# Reading a Nanobody Interface on the Citrate Lyase Acyl Carrier Protein

## The chemical problem

The target was the citrate lyase acyl carrier protein from bacteria, and the binder was a nanobody. The target site posed a mixed problem. Its strands offered greasy side chains, including Ile8, Phe22, Ile63 and Ile65, but charged and polar groups such as Lys25, Glu33, Lys61 and Glu96 sat among them. A binder therefore had to bury hydrophobic surface without leaving charges poorly matched.

All structures and binding effects described here were computed, not measured.

Target sequence: MEILNNAIAGTLESSDAQVQVFPQKGELNIHVESSVMNQYGRQIKLTAENTLKQLGVTEGKLIIIDKGALECTLKARIECAVFRSCGQSETNIPWEVL

Starting nanobody: QVQLQESGGGLVQPGGSLRLSCAASGRLTSNINDSWFRQAPGKEREFVAVAIKAIGKTFYADSVQGRFTVSRDDAKNTVYLQMNSLKPEDTAVYYCAITDILSGGGYYDYWGQGTQVTVSA

Modelled complex:
């Protein structure tokens, strides 16, 4: 899959993660902000990298704001954000929060 | 309804500077992102920058890092893109976008009409 548009999935609520994706050529860049960064920051980034690999995403900018999400929740938010980014218009179109 | 209008584009020589403005009219519920994108002729739209309110940080595309700066004047409800050390490859239509939260909890992007920036010798 290819990140063609900006997209957002998830929320900033406790036990959730907000994932923002942006089109960017030349590399895959993942930035993580987490309420549990000291304990789980590496694991969060690894989950993101593995999820993007499974989706075949090789380019883009991801910004992950984690509020203690379970791994399965984080994976689902990344998948949703990438899916939304593939087919969305550049016009004023509302997005659903998952 | 919120409407965005970009201004400040134009023709500039390589190494020059421009400041783009993005004036928002209307009512925002909760502004979460201020973003800039650009699209050159015959190319896909590309990310330039995003200022994310929730973490107080601004992220830039690698191609503009260190040359471009995003700022906001909340009193004027206006977003700025300061562009320094401009290069011919920066030539594009520049679009601002402001991301808001809908009352139902979804996200909504407002987009401007675009302003042309041309960097040419």
């Amino acid at each position: 899959m290819e990140i063609l548009n900006n997209a957002i999935a998830g929320t900033l609520e406790s036990s959730d993660a907000q994932v923002q994706v942006f089109p960017q050529k030349g590399e895959l860049n993942i930035h993580v902000e987490s309420s549990v960064m000291n304990q789980y920051g590496r694991q969060i980034k690894l989950t993101a990298e593995n999820t993007l690999k499974q989706l075949g995403v090789t380019e883009g900018k991801l910004i992950i704001i984690d509020k203690g999400a379970l791994e399965c929740t984080l994976k689902a938010r990344i998948e949703c954000a990438v899916f939304r980014s593939c087919g969305q218009s550049e016009t004023n179109i509302p997005w659903e929060v998952l | 309804q919120v409407q965005l209008q970009e201004s400040g584009g134009g023709l500039v020589q390589p190494g020059g500077s421009l400041r783009l403005s993005c004036a928002a009219s209307g009512r925002l519920t909760s502004n979460i992102n201020d973003s800039w994108f650009r699209q050159a002729p015959g190319k896909e739209r590309e990310f330039v920058a995003v200022a994310i309110k929730a973490i107080g940080k601004t992220f830039y595309a690698d191609s503009v890092q260190g040359r471009f700066t995003v700022s906001r004047d909340d009193a004027k409800n206006t977003v700025y893109l300061q562009m320094n050390s401009l290069k011919p490859e920066d030539t594009a239509v520049y679009y601002c976008a402001i991301t808001d939260i809908l009352s139902g909890g979804g996200y909504y992007d407002y987009w401007g009409q675009g302003t042309q920036v041309t960097v040419s010798a």

Residues are numbered sequentially along each chain. In the starting model, the binder's CDR2 supplied Val50, Ile52, Ile55, Lys57 and Phe59, which lay over the target's strands, with Lys57 forming a salt bridge to target Glu33. CDR1 contributed Asn33, hydrogen-bonded to target Gln20. In CDR3, Tyr107 and Tyr108 covered the target's N-terminal strand and C-terminal loop. Each candidate below was compared with the parent, the best design so far.

## Trial 1: Phe59Arg and Thr99Ser

This candidate changed Phe59, at the end of CDR2, to arginine and Thr99, in CDR3, to serine. Predicted affinity fell sharply, and the parent was kept. Phe59 had lain against target His31, Lys61 and Ile63, while Thr99 had only grazed target Ile8. The model could not place the candidate reliably, so its new contacts are unknown. One plausible reason is that arginine brought a positive charge close to target Lys61.

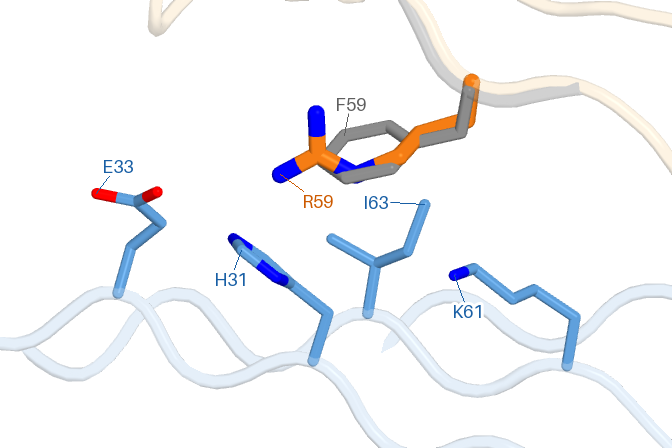
Phe59Arg laid onto the parent's pose, near target His31, Glu33, Lys61 and Ile63; the old side chain is gray, the new one orange and the target blue. Here and below, any dashes link polar atoms that lie close in one sampled model; a bond that most other predictions lack is treated as absent in the text.

## Trial 2: Val50Ile and Tyr108Val

Here Val50 in CDR2 gained a carbon as isoleucine, and Tyr108 in CDR3 became valine. The pair was predicted to be deleterious, so the parent stayed. Residue 50 still met target Phe22, but Val108 lost the tyrosine's contacts with target Asn92 and Pro94. The pose also shifted, costing Tyr107 its hydrogen bonds to target Gln18 and the backbone of target Gly10. Valine's smaller, non-aromatic side chain probably covered less of the loop, though the two edits were not separated.

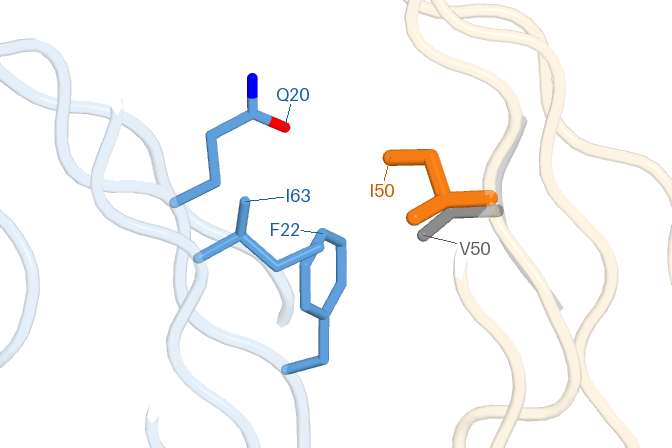
Val50Ile beside target Gln20, Phe22 and Ile63.

## Trial 3: Gly106Arg

The edit placed a long, charged side chain at Gly106, a CDR3 position next to Tyr107. Predicted binding was weaker, and the parent was retained. The glycine had lightly touched target Trp95, Glu96 and Val97; the arginine found no lasting partner. As the pose moved, Tyr107 again lost its hydrogen bonds to target Gln18 and the Gly10 backbone. The likely problem was bulk where the parent had no side chain.

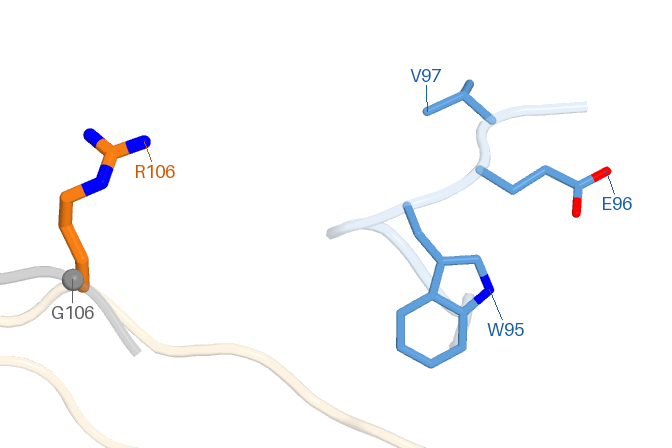
Gly106Arg near target Trp95, Glu96 and Val97.

## Trial 4: Ile55Thr

This single edit exchanged Ile55, in the middle of CDR2, for the smaller and more polar threonine. Predicted affinity dropped by a large margin; the parent did not change. Ile55 had nestled against target Ile65 and the side chain of target Glu33. No trustworthy placement emerged for the threonine version, so its contacts cannot be compared. Losing greasy surface beside Ile65 is a reasonable inference for the cost.

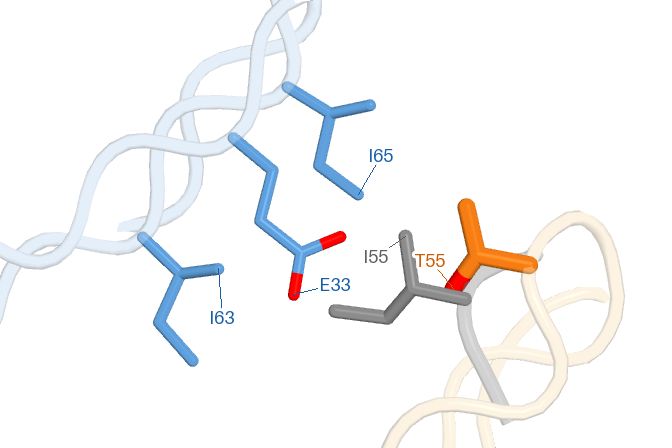
Ile55Thr near target Glu33, Ile63 and Ile65.

## Trial 5: Asn33Val

In CDR1, polar Asn33 was replaced by hydrophobic valine. The edit was predicted to be deleterious, leaving the parent in place. Asn33 had hydrogen-bonded to target Gln20, which Val33 could only brush. Elsewhere, Thr99 and Ile101 gained contact with target Ile8, and Tyr107 exchanged its hydrogen bonds to Gln18 and the Gly10 backbone for one to the Ile8 backbone. These gains evidently did not compensate, perhaps because valine's side chain cannot hydrogen-bond to Gln20.

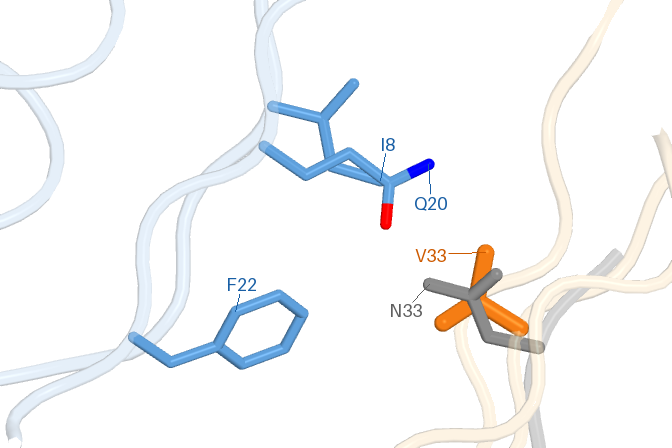
Asn33Val near target Ile8, Gln20 and Phe22.

## Trial 6: Ile32Val and Phe59Leu

This candidate trimmed Ile32 in CDR1 to valine and replaced the aromatic ring of Phe59 with leucine. Predicted binding weakened, and the parent held. Leu59 kept target His31 and Ile63 but lost Lys61, while residue 32 lost its faint contact with target Ile8 and Gln18. Binder Glu44 also settled closer against target Lys25. Leucine is hydrophobic but lacks phenylalanine's flat ring, which may have mattered, although Ile32Val could have contributed.

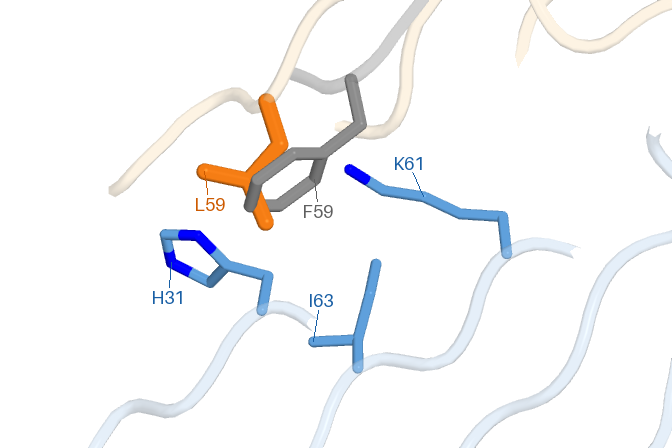
Phe59Leu beside target His31, Lys61 and Ile63.

## Trial 7: Ile52Asp and Tyr107His

Two interface residues changed together: CDR2 Ile52 to aspartate and CDR3 Tyr107 to histidine. Predicted affinity decreased greatly, so the parent was unchanged. Asp52 gave up contact with target Ile63 for a hydrogen bond to target Gln20. His107 still touched target Ile8 and Trp95, but lost Val97 and all of the tyrosine's hydrogen bonds, including the backbone-to-backbone one with Trp95. A charge placed in a greasy patch is one likely cost; the shares of the two edits remain unknown.

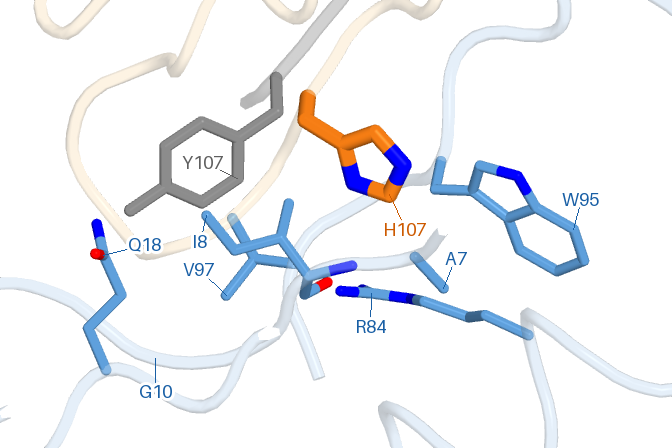
Tyr107His near target Ala7, Ile8, Gly10, Gln18, Arg84, Trp95 and Val97.

## Trial 8: Thr99Ser and Tyr110Phe

Both CDR3 edits were small: Thr99 lost a methyl group as serine, and Tyr110 lost its hydroxyl as phenylalanine. Even so, the pair was predicted to be deleterious, and the parent remained. Residue 99 still grazed target Ile8, and residue 110 had no steady target contact before or after. Phe47 gained contact with target Lys61, whereas Tyr107 lost its hydrogen bond to target Gln18. That loss may have contributed, but the contacts do not fully explain the result.

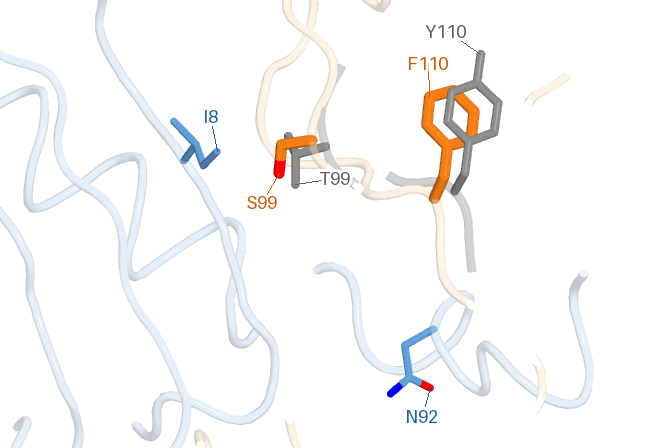
Thr99Ser and Tyr110Phe, with target Ile8 and Asn92.

## Trial 9: Lys57Pro and Tyr107Asp

Lys57 in CDR2 became proline, and Tyr107 in CDR3 became aspartate. Predicted affinity fell heavily; the parent was kept. Lys57 had formed a salt bridge with target Glu33, and Tyr107 had joined contact with target Ile8, Trp95 and Val97 to several hydrogen bonds. The candidate could not be positioned dependably. Proline has no positive charge to pair with Glu33, which offers a partial reason, but the edits cannot be judged separately.

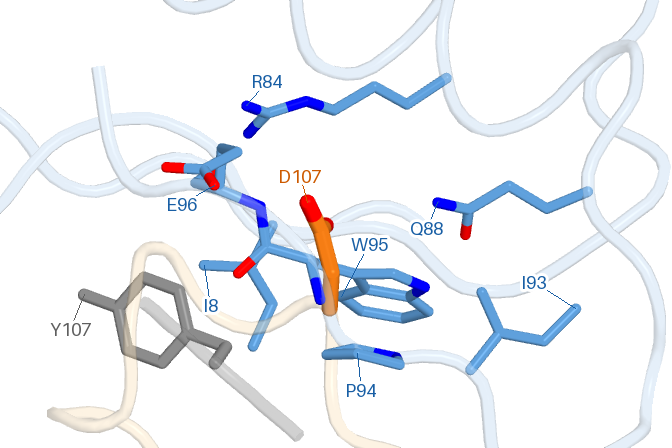
Tyr107Asp laid onto the parent's pose, near target Ile8, Arg84, Gln88, Ile93, Pro94, Trp95 and Glu96.

## Trial 10: Tyr108Arg and Asp109Thr

These neighboring CDR3 edits replaced an aromatic residue with a positive one and a negative residue with a neutral one. Together they were predicted to be beneficial, and this candidate became the new parent. The contacts did not make the reason obvious. Arg108 had no steady partner in place of tyrosine's Asn92 and Pro94, and Thr109 only skimmed target Asn6, to which Asp109 had hydrogen-bonded. In a shifted pose, however, Ile101 reached target Ile8, while Tyr107 met Ala7 and hydrogen-bonded to the Ile8 backbone instead of Gln18 and the Gly10 backbone. The benefit may have come through that rearrangement.

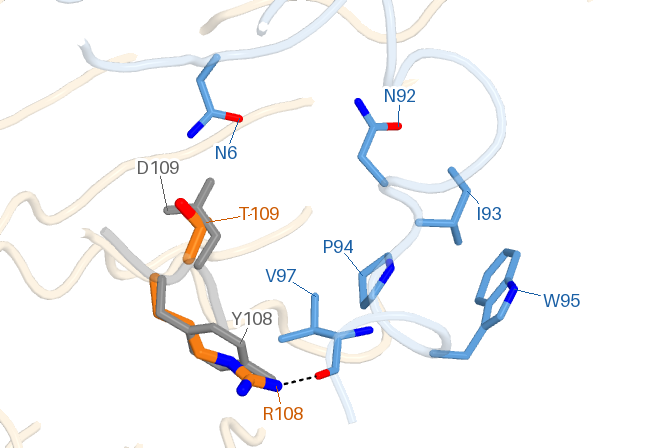
Tyr108Arg and Asp109Thr near target Asn6, Asn92, Ile93, Pro94, Trp95 and Val97.

## Trial 11: Lys53Ile

Made on the new parent, this edit turned the charged Lys53 of CDR2 into hydrophobic isoleucine. Predicted affinity rose again, so the candidate became the parent, now carrying Arg108, Thr109 and Ile53. Neither Lys53 nor Ile53 held a steady target contact. The pose shifted: Asn33 gained target Phe22, Ser35 hydrogen-bonded to target Asn6, and Phe47 moved from Phe22 to Gln24, losing a backbone hydrogen bond with Pro23. Binder Glu44 also moved away from like-charged target Glu2. Any benefit was probably indirect, since residue 53 itself made no lasting contact.

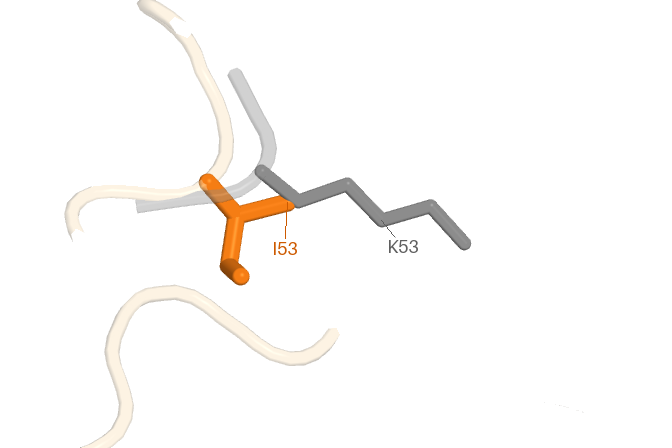
Lys53Ile, with no target residue close enough to be drawn.

## Trial 12: Arg108Tyr

This edit restored the original tyrosine at CDR3 position 108, leaving Thr109 and Ile53 in place. Predicted binding was weaker, and the parent kept Arg108. In this parent, Arg108 lay against target Glu96; Tyr108 touched target Ile93 instead. Phe47 returned to target Phe22 and Pro23, but Asn33 lost Phe22 and Ser35 lost its hydrogen bond to Asn6. Arginine's opposite charge to Glu96 is a sensible explanation for its advantage here.

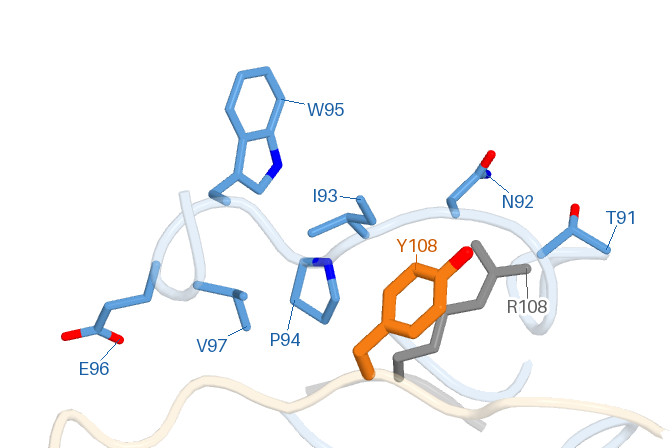
Arg108Tyr near target Thr91, Asn92, Ile93, Pro94, Trp95, Glu96 and Val97.

## Trial 13: Phe59His and Gly104Leu

Phe59 became the more polar histidine, while Gly104 in CDR3 acquired a leucine side chain. The combination was predicted to be strongly deleterious, and the parent stood. His59 retained contact with target His31, Lys61 and Ile63, and residue 104 touched nothing steadily in either version. Phe47 gained target Phe22, but Arg108 lost Glu96. Histidine's greater polarity may have suited Ile63 less well, yet the contacts alone do not account for so large a drop.

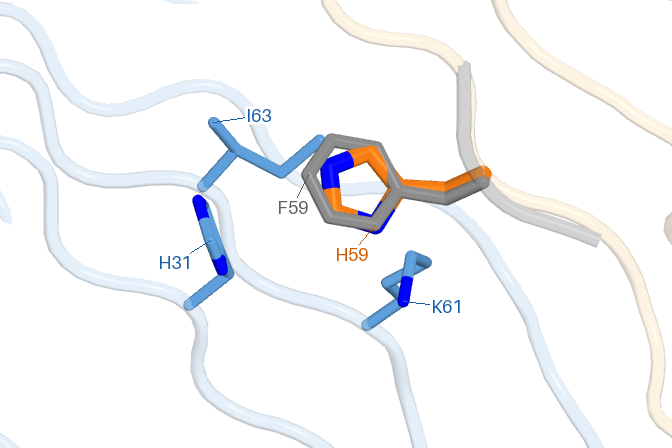
Phe59His beside target His31, Lys61 and Ile63.

## Trial 14: Asn33Tyr and Phe59Asn

This candidate enlarged Asn33 in CDR1 to tyrosine and shrank Phe59 in CDR2 to polar asparagine. Predicted affinity decreased by a wide margin, with no change of parent. Asn33 had hydrogen-bonded to target Gln20 and touched Phe22; Phe59 had covered His31, Lys61 and Ile63. The model gave no dependable arrangement for the replacements. Asparagine's loss of hydrophobic, aromatic surface is a likely contributor, but tyrosine's bulk could be another.

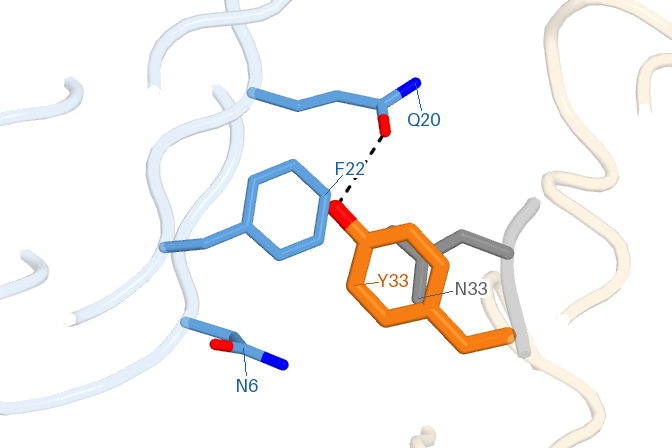
Asn33Tyr near target Asn6, Gln20 and Phe22.

## Trial 15: Gly104Ile

Here Gly104 alone received a branched, hydrophobic side chain. The edit was predicted to be essentially neutral, so the parent was not replaced. Neither glycine nor isoleucine made a steady target contact, although Thr99 came to rest against target Ile8. A position facing no target residue closely would be expected to have little direct influence.

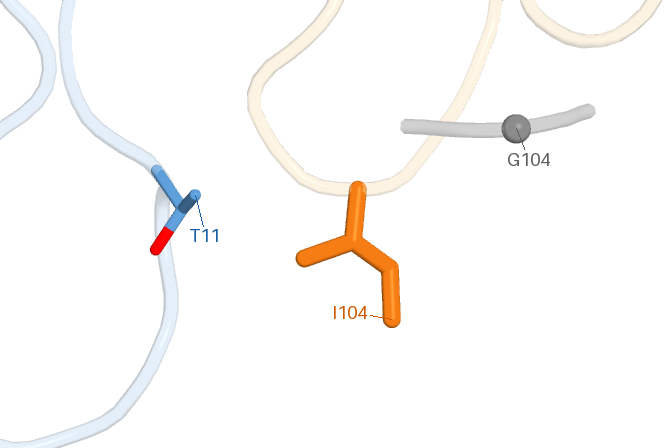
Gly104Ile, with the parent binder laid onto the new pose and target Thr11 drawn.

## Trial 16: Val50Phe and Leu102Trp

Two hydrophobic residues were enlarged: Val50 in CDR2 to phenylalanine and Leu102 in CDR3 to tryptophan. Predicted affinity fell far below that of the parent, which was retained. Phe50 kept target Phe22 and added Gln20 and Ile63, but lost Lys61; Trp102 lost Leu102's contact with Glu96. In the shifted pose, Phe37 and Phe47 gained Phe22 and Ile52 gained Ile65, while Asn33 lost both Gln20 and Phe22 and Ser35 lost Asn6. The added bulk probably forced this rearrangement, whose new greasy contacts did not compensate.

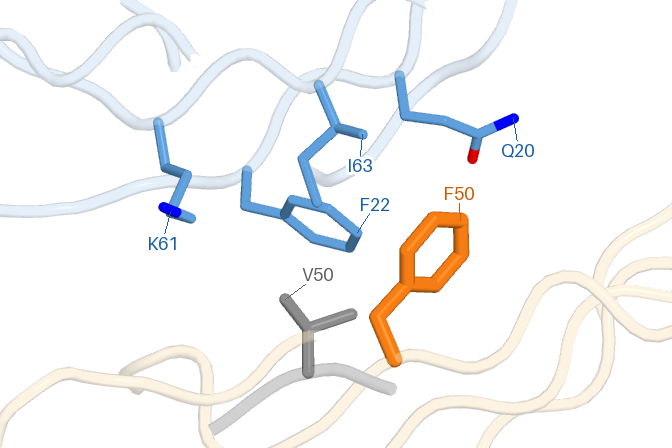
Val50Phe near target Gln20, Phe22, Lys61 and Ile63.

## Trial 17: Ile55Asn and Tyr107Asn

The edits put asparagine at two contact positions, Ile55 in CDR2 and Tyr107 in CDR3. Predicted binding became weaker, and the parent was kept. Asn55 hydrogen-bonded to target Glu33 but lost Ile65; Asn107 hydrogen-bonded to the Ile8 backbone and still touched Ile8, but lost Ala7. Thr109 gained contact and a hydrogen bond with target Asn6, whereas Arg108 lost Glu96. The new polar contacts apparently did not replace the lost hydrophobic cover.

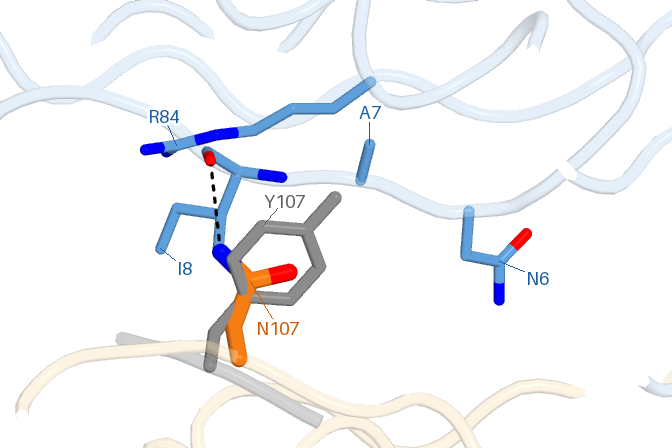
Tyr107Asn near target Asn6, Ala7, Ile8 and Arg84.

## The design that remained

The parent from Trial 11 was the overall best, with a large predicted gain over the start. It carried Lys53Ile, Tyr108Arg and Asp109Thr.

Final nanobody: QVQLQESGGGLVQPGGSLRLSCAASGRLTSNINDSWFRQAPGKEREFVAVAIIAIGKTFYADSVQGRFTVSRDDAKNTVYLQMNSLKPEDTAVYYCAITDILSGGGYRTYWGQGTQVTVSA

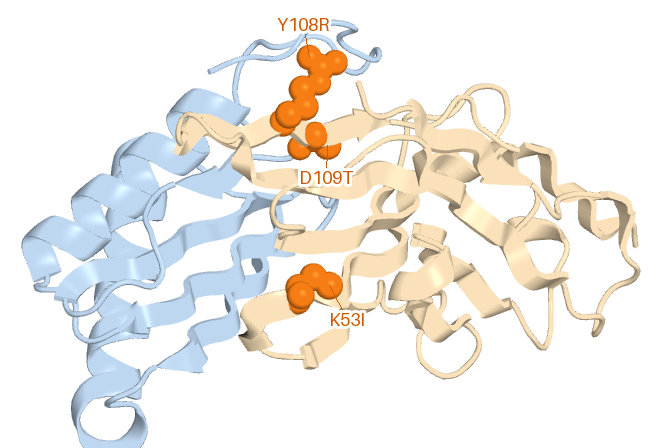
The whole final complex, with the target pale blue, the binder pale orange and the side chains that differ from the start shown as orange spheres.

## What this target wants from a binder

The predictions favor a hydrophobic CDR2 surface against the target's strands. Ile55 has the clearest support: threonine alone was costly, and asparagine also fared worse in a pair. Phenylalanine was favored at position 59 over arginine, leucine, histidine and asparagine, though every replacement came with another edit. Val50 and Ile52 fit the same greasy region, but paired edits leave their exact preferences uncertain. Lys57 offers a positive charge to target Glu33; its value was tested only alongside a change at Tyr107.

Around this surface, selective polarity appears useful. Asn33 suits target Gln20 better than valine did. Tyr107 combines an aromatic ring with hydrogen-bonding ability, and histidine, aspartate and asparagine all accompanied weaker predictions, again in pairs. Arg108 is favored over tyrosine in the final setting, plausibly because of target Glu96. Thr109 arrived with Arg108, so its own contribution is unresolved.

Isoleucine was favored over lysine at position 53 despite making no steady contact, a reminder that edits can act indirectly. The predictions advise against arginine at Gly106, and suggest caution with polar replacements in the CDR2 patch and with added bulk at positions 50 and 102. Gly104 appears more tolerant, at least of isoleucine.